User: A threonine on a helix, met by both framework and CDR residues of a nanobody, marks this site on the dinitrogenase iron-molybdenum cofactor biosynthesis protein from an Acidobacteriota bacterium.

The target sequence: MIVDGKCPVAEGWAVTVVVAKEDKKEEKCIMKVAVSTLGKTMEDKIDPRFGRAQGFVFYDTESGDSEYTGNGENIALAQGAGTQTAQFIADKGVEMVISGHFGPKAAQVLQTAGIQMKEAEPAWTVKEAIEQLVKG

The starting nanobody: QVQLQESGGGLVQAGGSLRLSCAASGYTDSIYAMGWYRQAPGKEREFVAAINLYGITNYADSVKGRFTISRDNAKNTVYLQMNSLKPEDTAVYYCAAILPEDLGNPYWGQGTQVTVSS

Folding the sequences together gives this model.
């Protein structure tokens, strides 16, 4: 149940996203978040790059669980890294992605796909980005 | 292969409303998302709104609270309800669709003119 635009989750609150259903406006809890990272864990620093990020921590707001997947194939692309990374994120069912900067083609793909984009402070860890942008 | 047909554009006074429709045909598999872009004379095409197969909507900041995107149960038609229109909303509005297998290559409609007079 959503209260004051926030969702109750296991350890506090999470933000919502607006959904449309048969001409009605509803709110949905954001459940799957990806955060670009230079490391592999919640305690590691964010990667400021989206398309060529080292990898992503995938965080489930409902359970609090996280897991890491590398972005190796997209890092090496001569071009199209942003759109291929956006495709990868979409294939994982992600509803929000947090990174430092999104290139214009990646942003277009994510916007049209309905995946929320949030820019994190460069010095944040993955955990800090989630606390500030998802749970805040 | 996917064909997009927009309708509902026209001339309206500032403060008025219009409802755009976009119907997709020629492809029977699921469409990942559909949405609207617009292009004013001398400007770049810009994002307006989109809705994906999960029902998640996204809006440009300039239209939040005034425009509402929706789809019908058929899943291949989207609508853009445009309220409180401003002269700055004057543009050609293009429907866009992206398929699940290639999100980076959208299909585009022919566009429909929306003109908002002072």

How do they fit together?

Advisor: Every structure here is a computed model, and every outcome is predicted from those models rather than measured. Numbering runs sequentially along each chain, without an antibody scheme.

That threonine, target Thr112, hydrogen-bonds to binder Tyr37 and lies against binder Ala50 and Ile98. Binder Gly55 and Thr57 in CDR2 pair backbone to backbone with a target strand at Ala20 and Val18, while the CDR3 backbone bonds to target Gln87.

User: What does Pro100Lys do in the binder's CDR3?

Advisor: Pro100 hydrogen-bonds through its backbone to target Gln87. The replacement is computed to be favorable, and this mutant becomes the baseline for further changes. Lysine keeps the same bond and adds no contact, so the benefit may come from freeing the loop of proline's constraint.

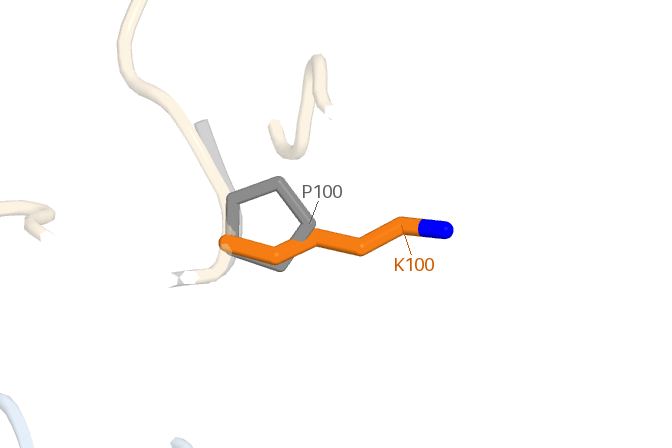
Pro100Lys, with the old side chain gray and the new one orange; target residues, blue in close-ups, are too distant to appear here. Throughout, dashed lines are the polar contacts of just the one model drawn; some don't hold up in repeat predictions, and the text doesn't count them.

User: And Glu101Arg, next door?

Advisor: Glu101 only grazes target Gln87. The mutant scores far below the baseline. Arginine also just grazes Gln87, but the binder shifts and loses its backbone pairing with target Ala20 and Val18. Reversing the charge beside binder Lys100 may disturb the loop, though the local contacts do not explain it.

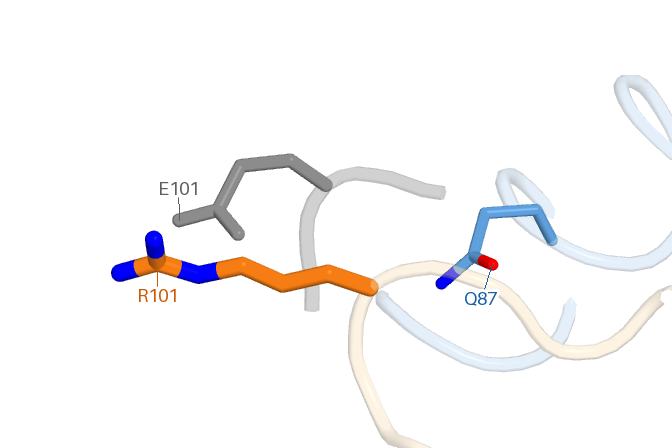
Glu101Arg beside target Gln87.

User: How does Tyr32Met fare in CDR1?

Advisor: Tyr32 rests on target Ala113. With methionine the design ranks far lower, and the complex can no longer be modeled reliably. A flexible chain is probably a poor substitute for tyrosine's rigid, polar-tipped ring.

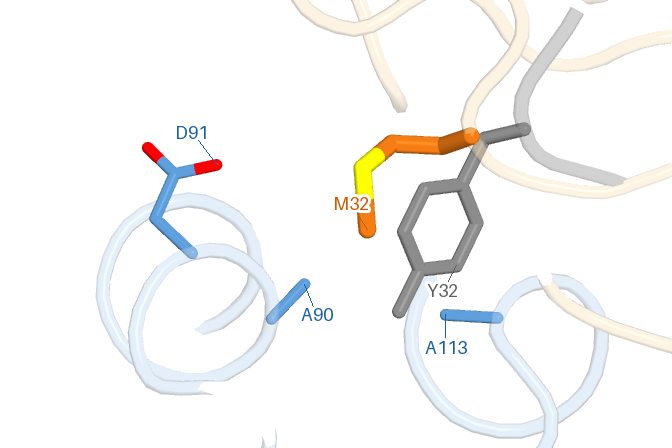
Tyr32Met with target Ala90, Asp91 and Ala113.

User: What about Gly55Tyr in CDR2?

Advisor: Gly55 pairs with the backbone of target Ala20. The replacement is predicted to be harmless but brings no gain, so glycine stays. Tyrosine preserves the pairing and leans on target Ala20 and Lys21, suggesting that there is room for a ring but little need for one.

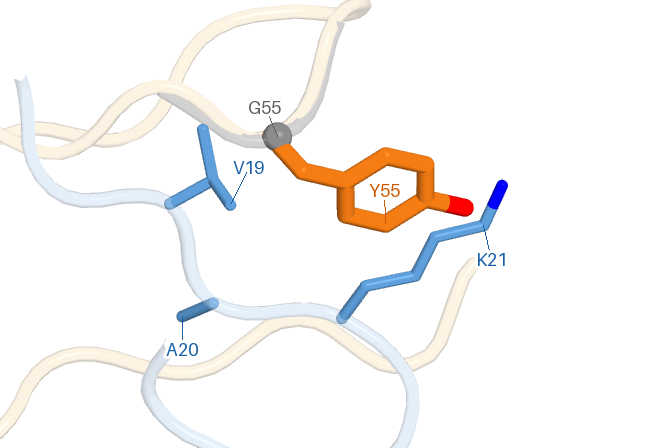
Gly55Tyr with target Val19, Ala20 and Lys21.

User: What happens with Leu103Val in CDR3?

Advisor: Leu103 lies against target Gln87 and Val109, and its backbone bonds to Gln87. The mutant ranks about level with the baseline and is not kept. Valine makes the same contacts, so a shorter hydrophobic side chain seems sufficient.

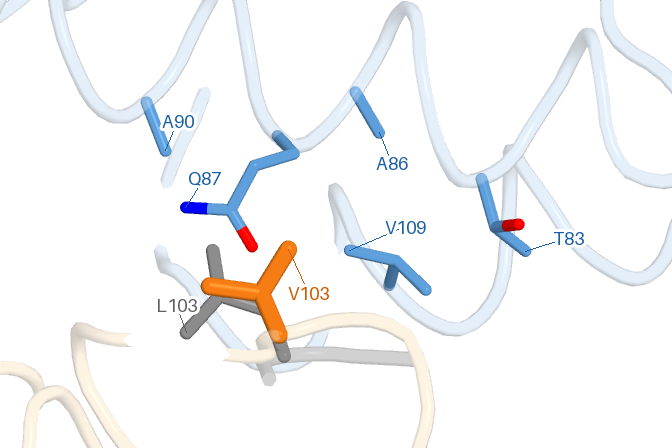
Leu103Val with target Thr83, Ala86, Gln87, Ala90 and Val109.

User: And Ala50Pro, at the start of CDR2?

Advisor: Ala50 sits against target Thr112. Proline is computed to be unfavorable. It still touches Thr112, and binder Tyr54 reaches target Gly93, but binder Tyr37 leaves target Gln108, and binder Thr57 loses a hydrogen bond to target Val18 and its packing against Ala20. Proline, which lacks a backbone NH, may distort the strand leading into CDR2.

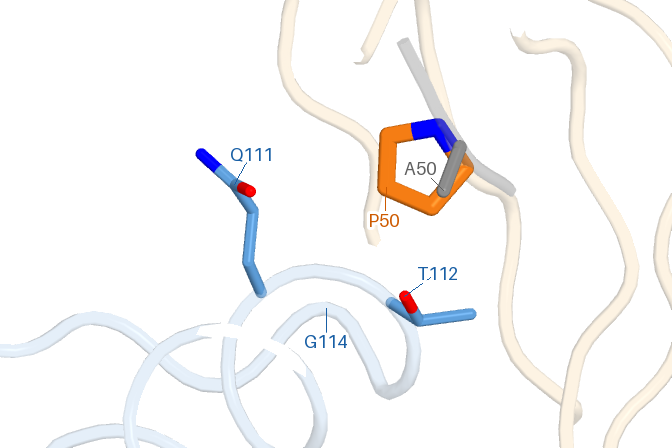
Ala50Pro with target Gln111, Thr112 and Gly114.

User: What comes of Asp102Ser in CDR3?

Advisor: Asp102 makes only glancing contact with target Gln87. The mutant scores about the same, and the baseline stands. Serine is equally peripheral, so the negative charge appears dispensable.

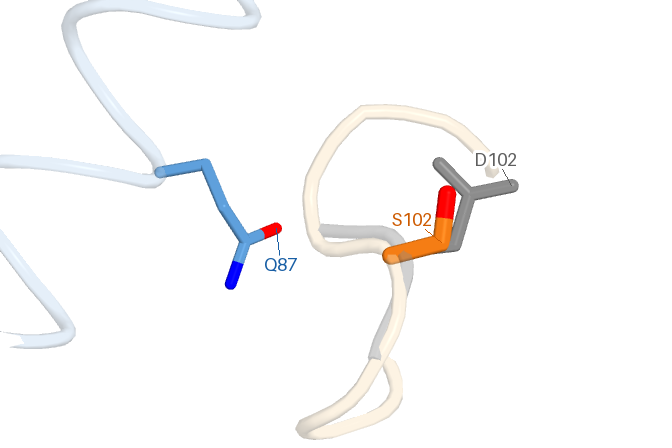
Asp102Ser beside target Gln87.

User: How about Tyr54His in CDR2?

Advisor: Tyr54 just brushes target Val19. Histidine is predicted to be harmless, with no advantage, so tyrosine remains. The new ring brushes Val19 too, and presumably neither is buried enough for the difference to matter.

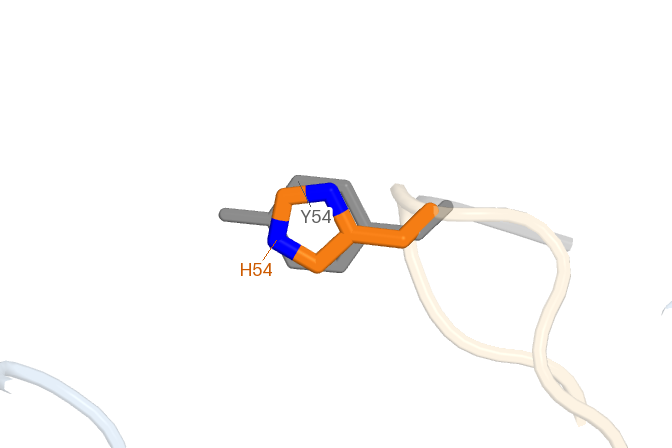
Tyr54His, with no target residue near enough to draw.

User: Back at binder position 100, what does Lys100Thr do?

Advisor: Lys100 bonds to target Gln87 through its backbone. The ranking is essentially unchanged, and lysine is retained. Threonine makes the same bond, which suggests that the earlier gain comes from removing proline rather than adding a positive charge.

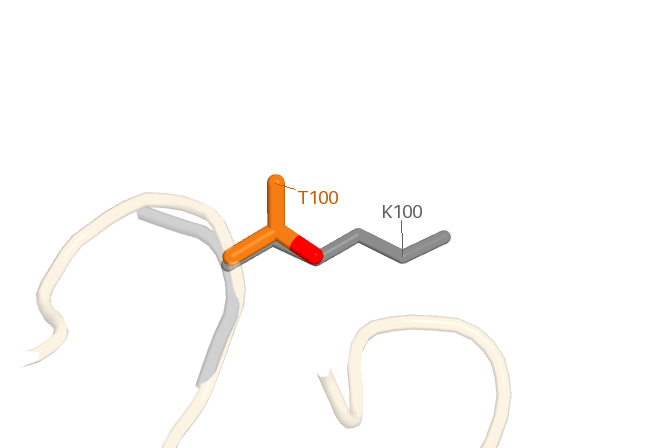
Lys100Thr, with no target residue close enough to show.

User: And Tyr59Gly, at the far end of CDR2?

Advisor: Tyr59 has no consistent contact with the target. The replacement is predicted to be very harmful. Glycine has none either, but the binder moves, gaining a bond from its Tyr32 to the backbone of target Ala90 while losing the pairing with target Ala20 and Val18. Tyr59 probably supports the shape of CDR2 from within the nanobody.

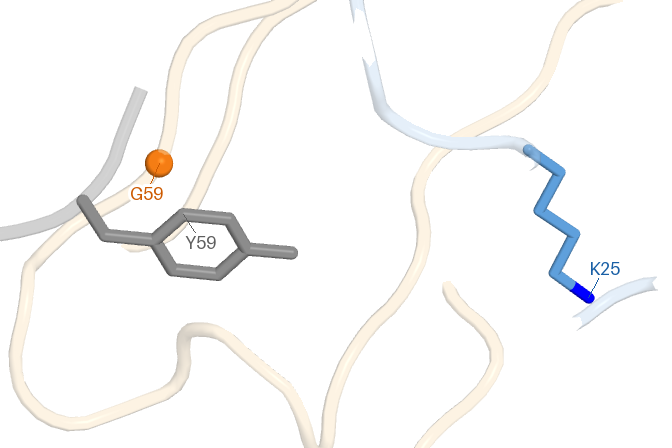
Tyr59Gly with target Lys25.

User: What does Pro106Asp do in CDR3?

Advisor: Pro106 lightly touches target Gln108. This mutant ranks far lower. Aspartate forms a salt bridge with target Lys105 and a hydrogen bond to Gln108, yet the binder is displaced and CDR2 loses its strand pairing. The new polar contacts seem not to repay the change in geometry.

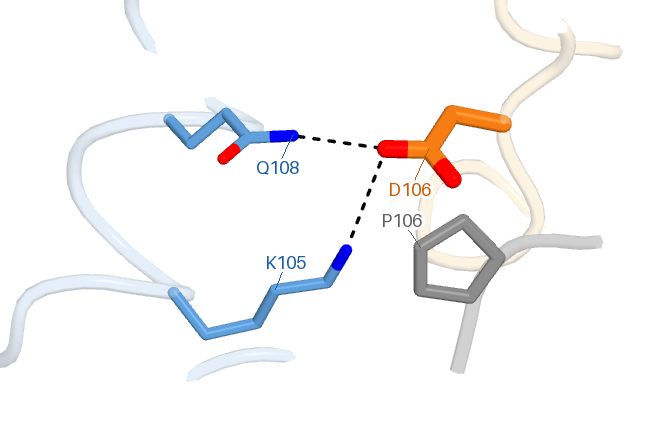
Pro106Asp with target Lys105 and Gln108.

User: How does Tyr32Phe compare with the baseline?

Advisor: Tyr32, which lies on target Ala113, gives up only its hydroxyl. That is computed to be strongly unfavorable. Phenylalanine touches target Ala90 and Ala113, but the binder settles differently and its Gly55 loses the bond to target Ala20. The hydroxyl may help position the ring, although no baseline hydrogen bond to the target accounts for this.

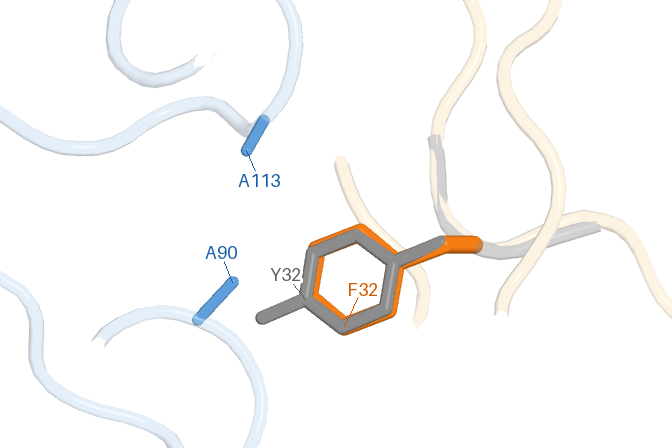
Tyr32Phe with target Ala90 and Ala113, the old binder laid onto the new pose.

User: What about Ile98Val, at the base of CDR3?

Advisor: Ile98 presses against target Thr112 and Ala113. The mutant scores above the baseline and takes its place, with Lys100 retained. Valine keeps only the Thr112 contact, while binder Ala33, Asn52 and Ile56 gain contacts with target Ala113, Gly114 and Val19, respectively. Binder Tyr37 loses touch with target Gln108. Trimming one carbon may let the neighboring loops settle closer around the end of the helix.

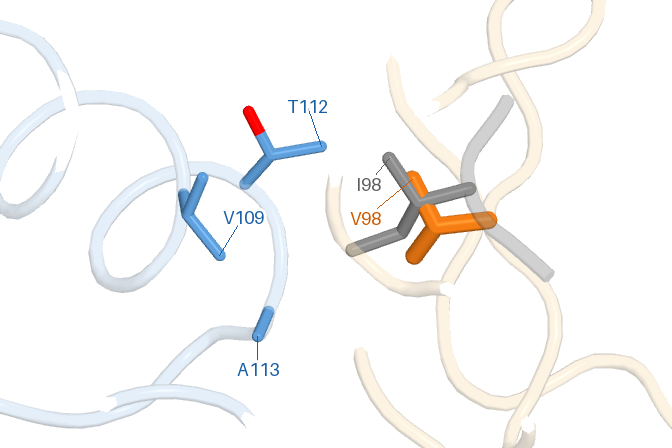
Ile98Val with target Val109, Thr112 and Ala113.

User: What is predicted for Leu103Gln?

Advisor: In this baseline, Leu103 lies against target Gln87 and bonds to it through the backbone. Glutamine is predicted to be very harmful, leaving no dependable placement of the binder. Since valine is tolerated in the earlier baseline, nonpolar character probably matters more here than exact size.

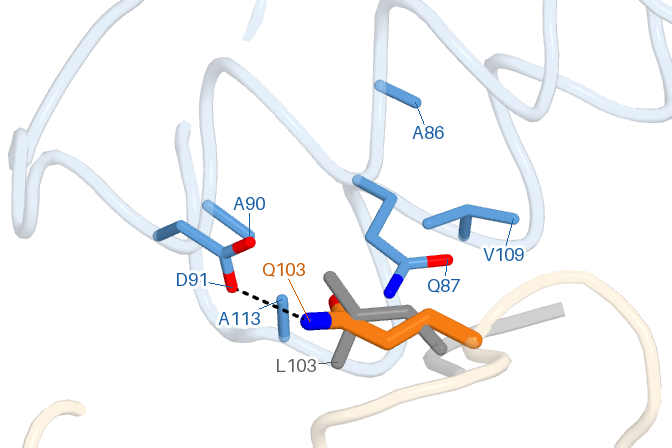
Leu103Gln among target residues including Gln87, Ala90 and Val109.

User: And Pro106Met?

Advisor: Pro106 now makes no lasting target contact. The mutant ranks lower. Methionine reaches target Gln108 and Thr112, while binder Ser70 loses a bond to the backbone of target Glu22. Both aspartate and methionine add contacts and fare worse, so proline's value likely lies in shaping CDR3.

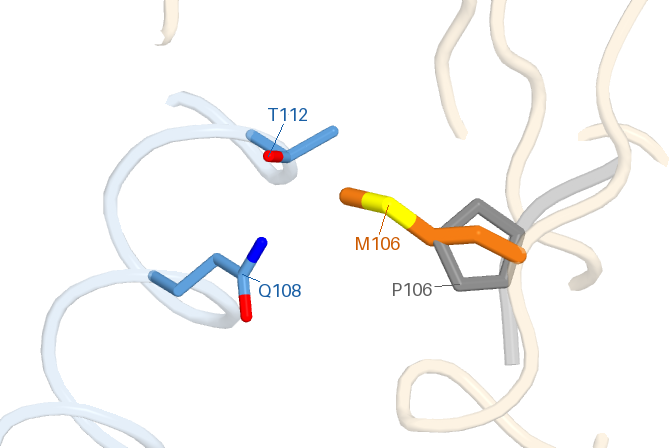
Pro106Met with target Gln108 and Thr112.

User: How does Ile51Leu fare in CDR2?

Advisor: Ile51 only skims target Ala20. Leucine scores far below it. The binder moves, bringing its Leu51, Ile31 and Met34 onto target Trp13 and losing CDR2 contacts with target Val17, Val19 and Ala20. Isoleucine's branching next to the backbone may help hold CDR2 in shape for strand pairing.

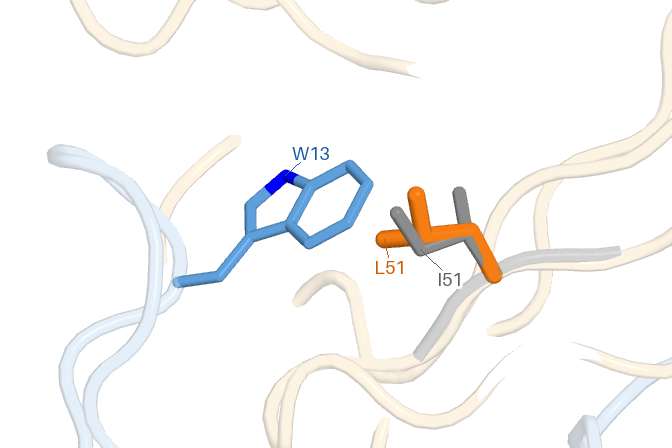
Ile51Leu with target Trp13, the old binder laid onto the new pose.

User: What happens with Tyr32Gly?

Advisor: Tyr32 now covers target Ala90 and Ala113. Removing its side chain is computed to be strongly unfavorable. Glycine holds no steady contact, binder Ala33 slides from target Ala113 to Thr112, and binder Asn52 no longer rests on target Gly114. Taken with methionine and phenylalanine, this suggests that the position needs both ring and hydroxyl.

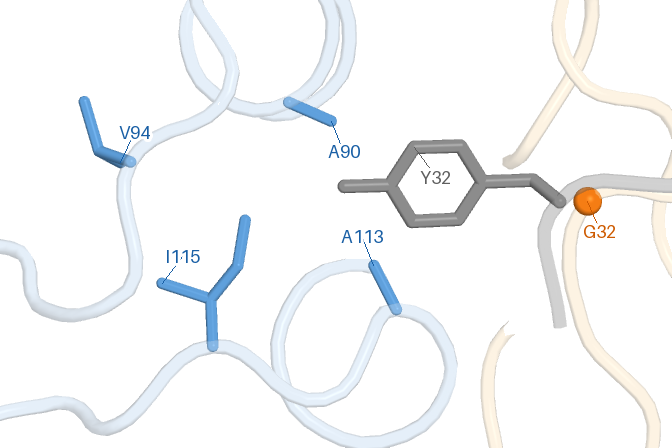
Tyr32Gly with target Ala90, Val94, Ala113 and Ile115.

User: What does Ile56Leu do in CDR2?

Advisor: Ile56 touches target Val17, Val19, Glu95 and Gln116. The mutant ranks higher and becomes the baseline. Leucine trades Val17 for target Lys28 and Ile30. Binder Asn52 and Tyr54 gain packing against target Ala113 and Glu95, respectively, and binder Asn58 bonds to the backbone of target Leu110. Binder Thr57, however, loses its pairing with target Val18 and its contact with Val19. Branching farther from the backbone may fit this patch well enough to offset those losses.

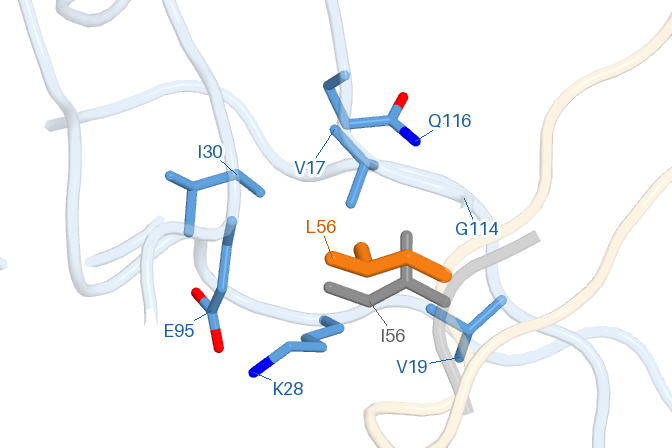
Ile56Leu among target residues including Val17, Val19, Lys28, Ile30, Glu95 and Gln116.

User: Which design comes out best overall?

Advisor: Pro100Lys + Ile98Val + Ile56Leu ranks far higher than the starting nanobody, and its interface is predicted with confidence.

Its sequence: QVQLQESGGGLVQAGGSLRLSCAASGYTDSIYAMGWYRQAPGKEREFVAAINLYGLTNYADSVKGRFTISRDNAKNTVYLQMNSLKPEDTAVYYCAAVLKEDLGNPYWGQGTQVTVSS

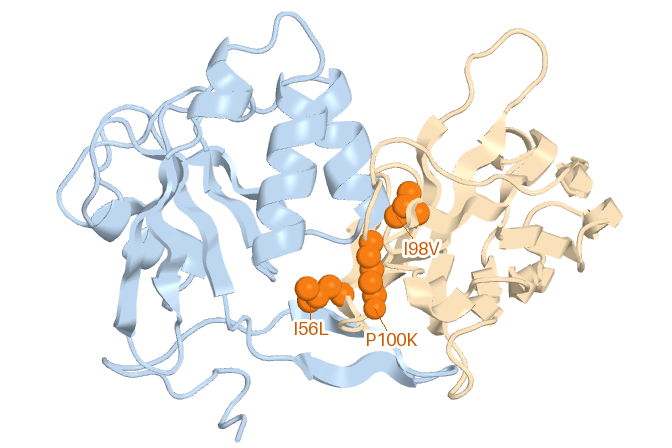
The whole final complex, with the target pale blue, the binder pale orange and the side chains that differ from the start as orange spheres.

User: So what does this target want from a binder?

Advisor: The predictions favor a close fit around target Gln111, Thr112 and Ala113. Binder Phe47 and Tyr37 supply aromatic packing and a hydrogen bond, Ala33 and Ala50 offer small nonpolar surfaces, and Asn52 and Asn58 bond to the target backbone, though of these only Ala50 is varied. Beside them, binder position 32 favors tyrosine, and position 98 prefers valine to isoleucine.

Along the target strand, the models favor backbone pairing between binder position 55 and target Ala20, with binder Leu56 against target Val19 and Ile30. Framework Arg19 and Ser70 add polar contacts with target Asp23. Facing target Gln87, CDR3 does best with a hydrophobic residue at 103 and with lysine or threonine in place of proline at 100. Binder positions 54, 55 and 102 tolerate the replacements tried.

In the binder, the predictions argue against proline at 50, arginine at 101 and glutamine at 103. They also favor keeping Ile51, Tyr59 and Pro106, which touch the target little but probably shape the loops that do.